# A nanobody interface with an Acinetobacter LysR family regulator

## The starting design

The starting design was a 126-residue nanobody (VHH) modelled against a LysR family transcriptional regulator from Acinetobacter. Nothing was measured: all structures and outcomes described here were computed predictions. Residues are numbered sequentially along each chain, not by an antibody scheme.

Target: MSLTSNELPDWKQLVLNRKEQLGSLQKVADELDYSRTSLSLALRDKYIGSTERLVKKVLAVLGKIECPYLKHEISSIDCQKYKERDAPTQNPAEMRHWRACQSCSIGCGQIKKKE

Starting design: QVQLVESGGGPVEAGGSLRLSCAASGRTSGILSWAWFRQAPGKEREFLSVLYPVFGMTSIADSVKGRFTMSRDPAKITVYLQMNGLKPEDTAVYYCAAGRSGVIRRNPGPEKYDDWGQGTQVTVSS

The binder's Leu32 (CDR1) and Val54 (CDR2) lay against a target helix at Gln13 and Leu14, and its Phe55 rested on target Gly109. In CDR3, Ile104 paired backbone to backbone with the target strand at Lys64 and Glu66. Binder Arg105 formed salt bridges with target Glu66 and Glu73, while binder Arg106 leaned on target Ile106.

## CDR contacts with the helix and strand

Round 1 mutated leucine 32 to phenylalanine and arginine 106 to valine, and predicted binding improved. Phe32 stayed against target Leu14 and Asn17 but left Gln13. Val106 kept the contact with target Ile106 and added Pro68, a nonpolar pair that plausibly suits a compact hydrophobic residue better than a long, charged one. The pose shifted, bringing binder Phe55 onto target Ser76. Neither mutation could be credited alone, and both were carried into the reference, the best design so far.

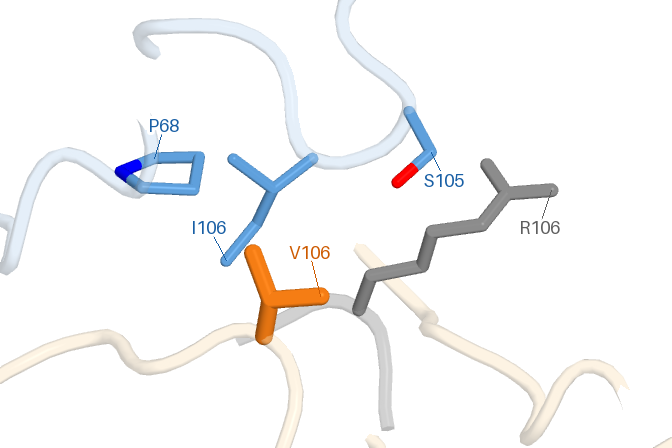
Arginine 106 to valine, with the old side chain in gray, the new one in orange and target Pro68, Ser105 and Ile106 in blue. Here and below, any dashes link polar atoms that lie close in one sampled model; a bond that most other predictions lack is treated as absent in the text.

Round 2 returned phenylalanine 32 to leucine and changed arginine 105 to serine, giving a poorer predicted binder. In a shifted pose, Leu32 lay on target Gln13 rather than Leu14 and Asn17, and binder Val54 also left Leu14. Ser105 replaced the salt bridge to target Glu66 with a hydrogen bond, although binder Lys112 now paired with that charge. Either thinner helix packing or removal of the arginine could have been responsible.

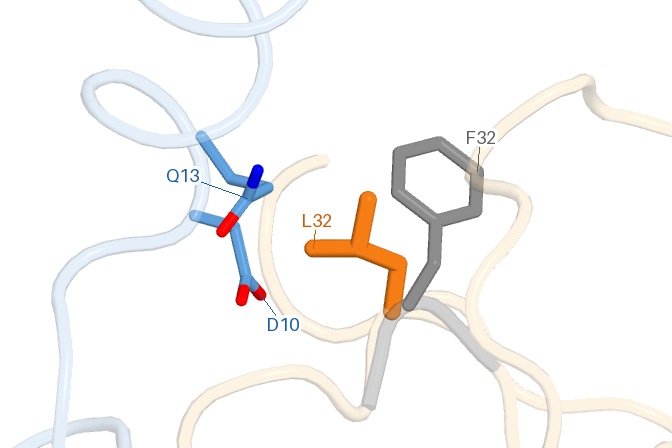
Phenylalanine 32 to leucine near target Asp10 and Gln13, with the old binder laid onto the new pose.

Round 3 combined proline 53 to histidine, valine 54 to arginine and isoleucine 104 to tyrosine, for a large predicted loss. In the reference, CDR2 residue Pro53 grazed target Gln13, Val54 sat against target Asp10 and Leu14, and Ile104 held the target strand. The variant could not be placed reliably. Three larger side chains may have crowded the interface, but their effects could not be separated.

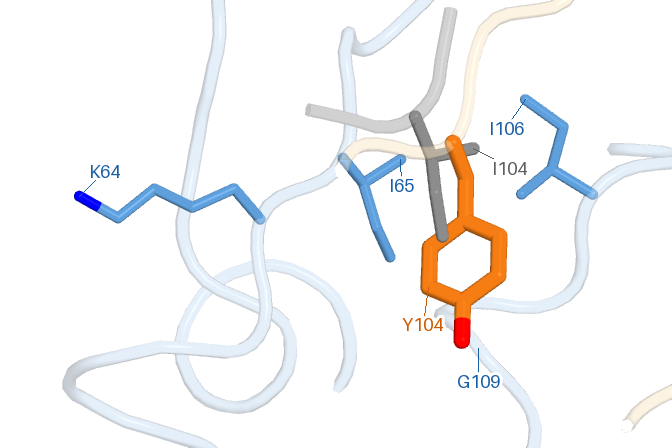
Isoleucine 104 to tyrosine, with target Lys64, Ile65, Ile106 and Gly109.

## CDR3 and CDR1 around target Gln21 and the strand

In round 4, glycine 102 to asparagine in CDR3 was predicted to stabilize the complex. Glycine had only brushed target Gln21, Leu62 and Lys64, whereas asparagine hydrogen-bonded to Gln21. As the pose adjusted, the backbone of binder Gly30 also bonded to Gln21, and Phe32 left target Asn17. An amide can both donate and accept hydrogen bonds, which probably suited this polar stretch of helix. Asn102 joined the reference.

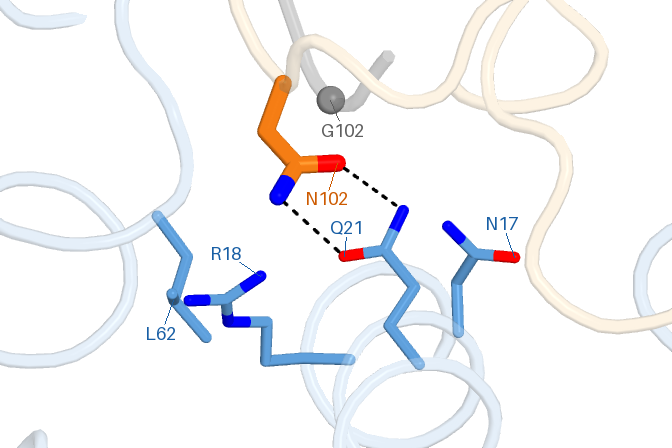
Glycine 102 to asparagine, with target Asn17, Arg18, Gln21 and Leu62.

Round 5 changed asparagine 102 to threonine and sharply reduced predicted binding. No dependable pose emerged. Loss of the bond to target Gln21 seemed an incomplete explanation, since glycine had been tolerated without it. Threonine branches next to the backbone and may have fitted the loop poorly.

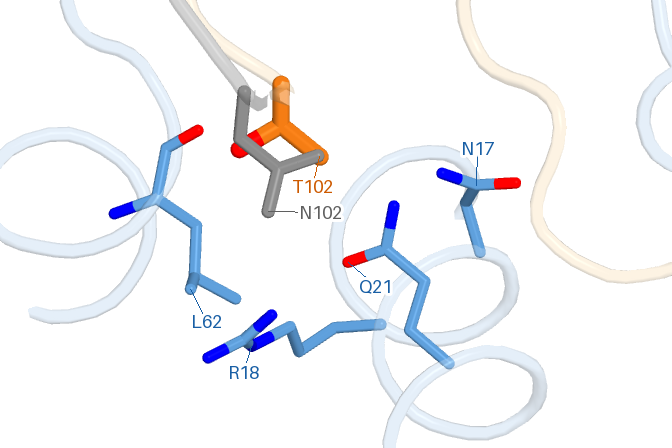
Asparagine 102 to threonine, laid onto the earlier design's pose beside target Asn17, Arg18, Gln21 and Leu62.

Serine 29 to aspartate and phenylalanine 32 to glycine, paired in round 6, made a far poorer predicted binder. Asp29 stayed against target Glu20, as serine had, but now set two negative charges side by side. Gly32 had no side chain to cover target Leu14. Binder Asn102 moved onto that leucine and lost its bond to target Gln21. Repulsion and lost packing were both plausible causes.

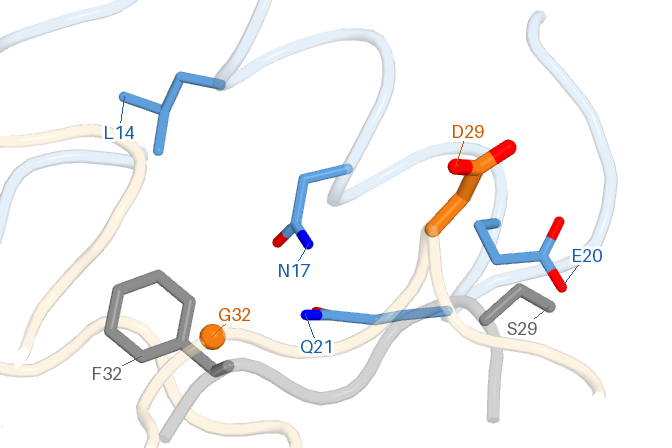
Serine 29 to aspartate and phenylalanine 32 to glycine, with target Leu14, Asn17, Glu20 and Gln21.

Round 7, glycine 30 to leucine in CDR1, was inferior by the score. Leucine settled against target Glu20 and Gln21, and binder Ser29 gained a hydrogen bond to Glu20. However, the shifted pose lacked the bonds to Gln21 from both the position 30 backbone and binder Asn102. The added contacts apparently did not repay those losses.

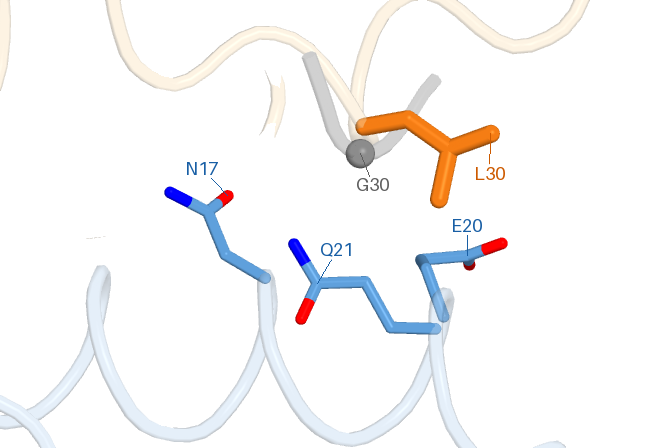
Glycine 30 to leucine beside target Asn17, Glu20 and Gln21.

In round 8, isoleucine 104 to asparagine was predicted to destabilize the complex severely. Isoleucine had bonded through its backbone to target Lys64 and Glu66 while resting on Ile65, and the variant had no reliable placement. Asparagine offers the same backbone groups, so the hydrophobic side chain probably helped hold the pairing in place.

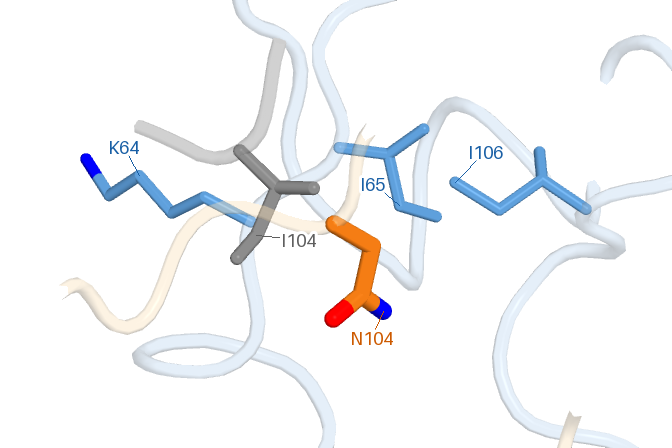
Isoleucine 104 to asparagine, with target Lys64, Ile65 and Ile106.

Round 9 changed serine 29 to leucine, glycine 30 to threonine and isoleucine 31 to valine, producing a predicted gain. The pose shifted, and both Leu29 and Val31 gained backbone hydrogen bonds to target Asn17, which Ile31 had only skimmed. Leu29 remained against target Glu20. Thr30 contacted target Glu20 and Gln21 as leucine had in round 7, but kept the backbone bond to Gln21. Together the mutations seemed to seat CDR1 better along the helix, and all three entered the reference.

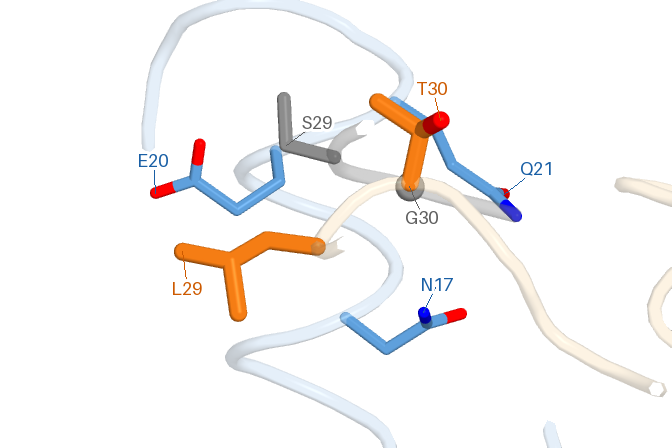
Glycine 30 to threonine and serine 29 to leucine, with target Asn17, Glu20 and Gln21.

## CDR2 and the target's C-terminal loop

Round 10 introduced phenylalanine 32 to leucine, tyrosine 52 to phenylalanine and phenylalanine 55 to leucine. Predicted binding was reduced. Phe55 had spanned target Asp10, Leu14 and Gly109, whereas Leu55 made only glancing contacts. Leu32 touched target Gln13, Leu14 and Asn17, and position 52 had no steady contact before or after. CDR1 also rearranged, losing the backbone bonds from Leu29 to target Asn17 and from Thr30 to target Gln21, while Thr30 bonded to Asn17 and Glu20 instead. The missing ring at position 55 was a plausible but unisolated cause.

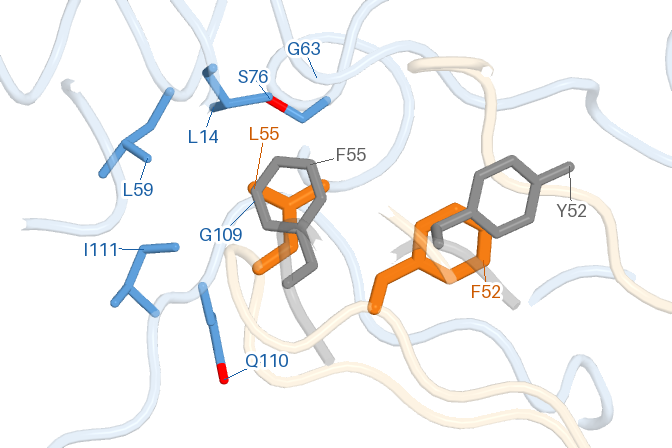
Phenylalanine 55 to leucine and tyrosine 52 to phenylalanine, with target residues including Leu14, Gly63, Gly109 and Ile111.

In round 11, threonine 58 to valine, serine 59 to phenylalanine and arginine 100 to tyrosine left predicted binding essentially unchanged. Phe59 turned a marginal contact with target Ser105 into packing against Ser105 and Ile106, but Val58 made no steady contact and binder Val106 left target Pro68. Tyr100 preserved arginine's backbone bond to target Gln21. Small gains and losses may have cancelled, and the reference was retained.

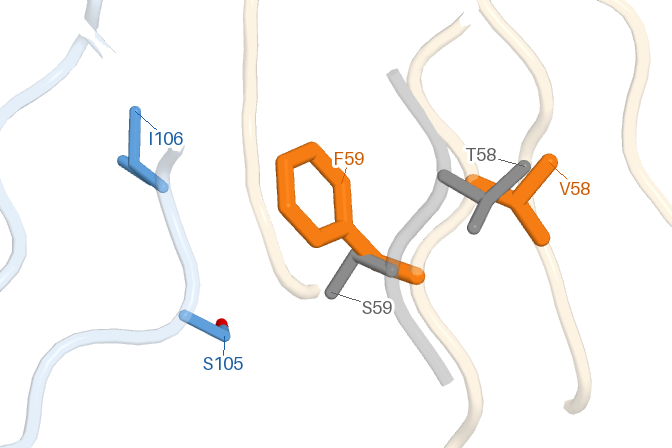
Serine 59 to phenylalanine and threonine 58 to valine near target Ser105 and Ile106.

Round 12 mutated phenylalanine 55 to isoleucine, and the predicted loss was large. Ile55 contacted Gly109 and Ile111 in the target loop but no longer reached Asp10 and Leu14 in the helix. The pose moved and binder Val106 left target Pro68. New salt bridges, from binder Arg27 to target Glu20 and binder Arg105 to target Glu73, did not compensate. Consistent with round 10, the ring appeared to bridge helix and loop in a way smaller aliphatic side chains could not.

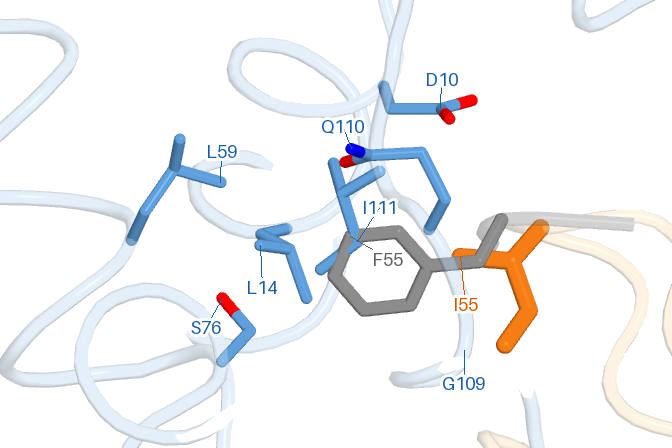
Phenylalanine 55 to isoleucine, with target residues including Asp10, Leu14, Gly109 and Ile111.

Threonine 58 to serine, in round 13, brought no appreciable predicted gain or loss and was not kept. Both residues merely grazed target Ser105, so threonine's extra methyl group probably contributed little.

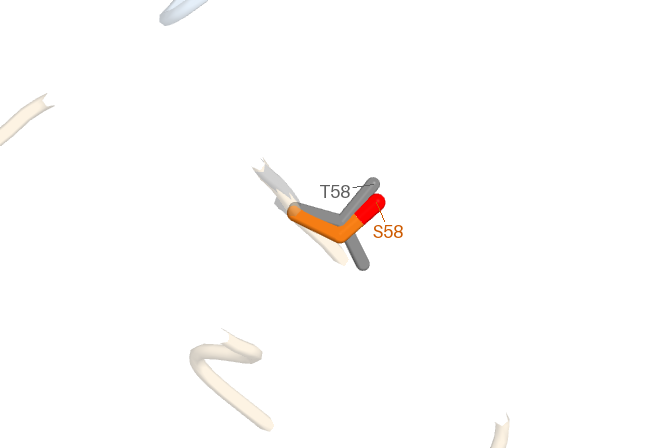
Threonine 58 to serine, with no target residue close enough to be drawn.

## CDR1 and its neighbours along the helix

Round 14 paired tyrosine 52 to histidine with arginine 100 to tryptophan and was inferior to the reference by the score. The mutated residues' own contacts did not explain this: position 52 still had no steady partner, and Trp100 kept the backbone bond to target Gln21. In CDR1, however, Leu29 moved from target Glu20 to Leu3, and Leu29 and Thr30 lost their backbone bonds to the helix. This indirect disturbance may have outweighed new contacts from binder Arg27 to target Glu20 and binder Phe32 to target Asn17.

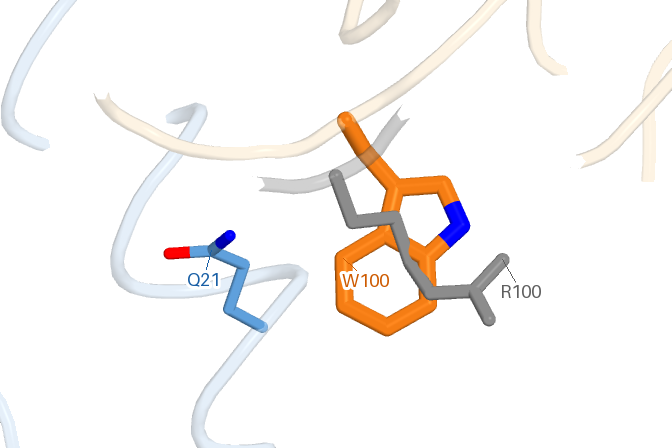
Arginine 100 to tryptophan beside target Gln21.

In round 15, arginine 27 to glutamine and valine 31 to asparagine greatly reduced predicted binding. Arg27 had hydrogen-bonded to the backbone of target Glu20, but the shorter glutamine found no lasting partner. Asn31 kept the backbone bond to target Asn17 and added contact with Gln13. Binder Leu29 and Thr30 again lost their backbone bonds, suggesting a loosened CDR1 that new bonds from binder Phe55 and Arg105 could not offset. Neither mutation was tested alone.

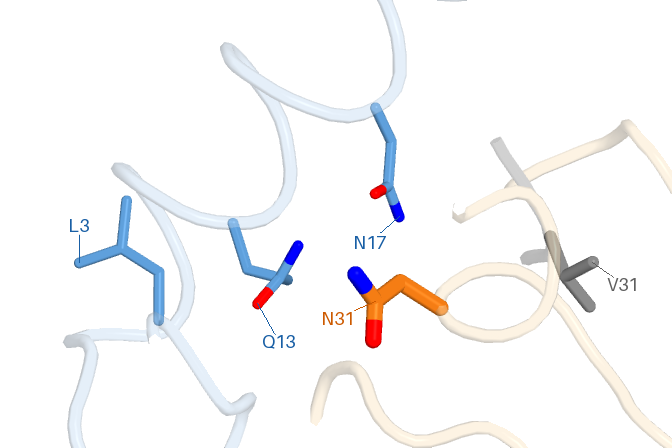
Valine 31 to asparagine near target Leu3, Gln13 and Asn17, with the old binder laid onto the new pose.

## The whole interface

The round 9 design was the best overall, a far better predicted binder than the start, with a confidently modelled interface. Its new residues were Leu29, Thr30, Val31, Phe32, Asn102 and Val106.

Final design: QVQLVESGGGPVEAGGSLRLSCAASGRTLTVFSWAWFRQAPGKEREFLSVLYPVFGMTSIADSVKGRFTMSRDPAKITVYLQMNGLKPEDTAVYYCAAGRSNVIRVNPGPEKYDDWGQGTQVTVSS

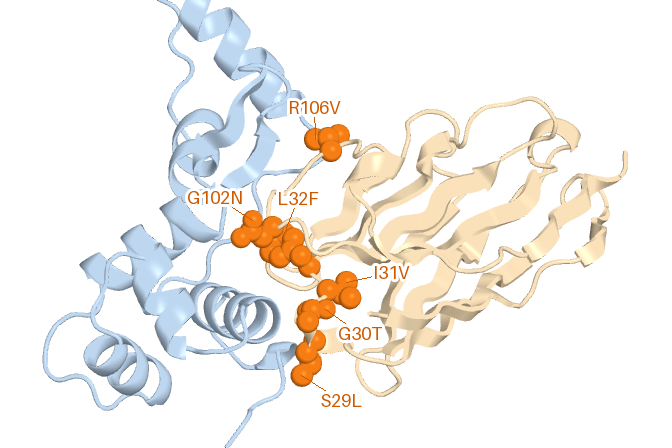
The final complex, with the target in pale blue, the binder in pale orange and side chains that differ from the start as orange spheres.

The predictions favor a binder that joins the target's helix, strand and C-terminal loop. The clearest preferences are phenylalanine at binder position 55, spanning target Leu14 and Gly109, and hydrophobic isoleucine at 104, beside target Ile65. Asparagine is favored at 102, although its bond to target Gln21 was not among the final design's steady contacts. Combined mutations give weaker support to binder Phe32 and Val106 on nonpolar patches, and to arginine at 27 and 105. In CDR1, Leu29, Thr30 and Val31 are favored as a set, with their backbones bonded to target Asn17 and Gln21. Binder positions 58 and 59 appear tolerant.

The predictions disfavor smaller aliphatic residues at binder position 55, asparagine at 104, threonine at 102 and leucine at 30. Less certainly, they disfavor a negative charge beside target Glu20 and added bulk across binder positions 53, 54 and 104. Extra salt bridges are not expected to make up for losing the aromatic bridge or the CDR1 backbone bonds.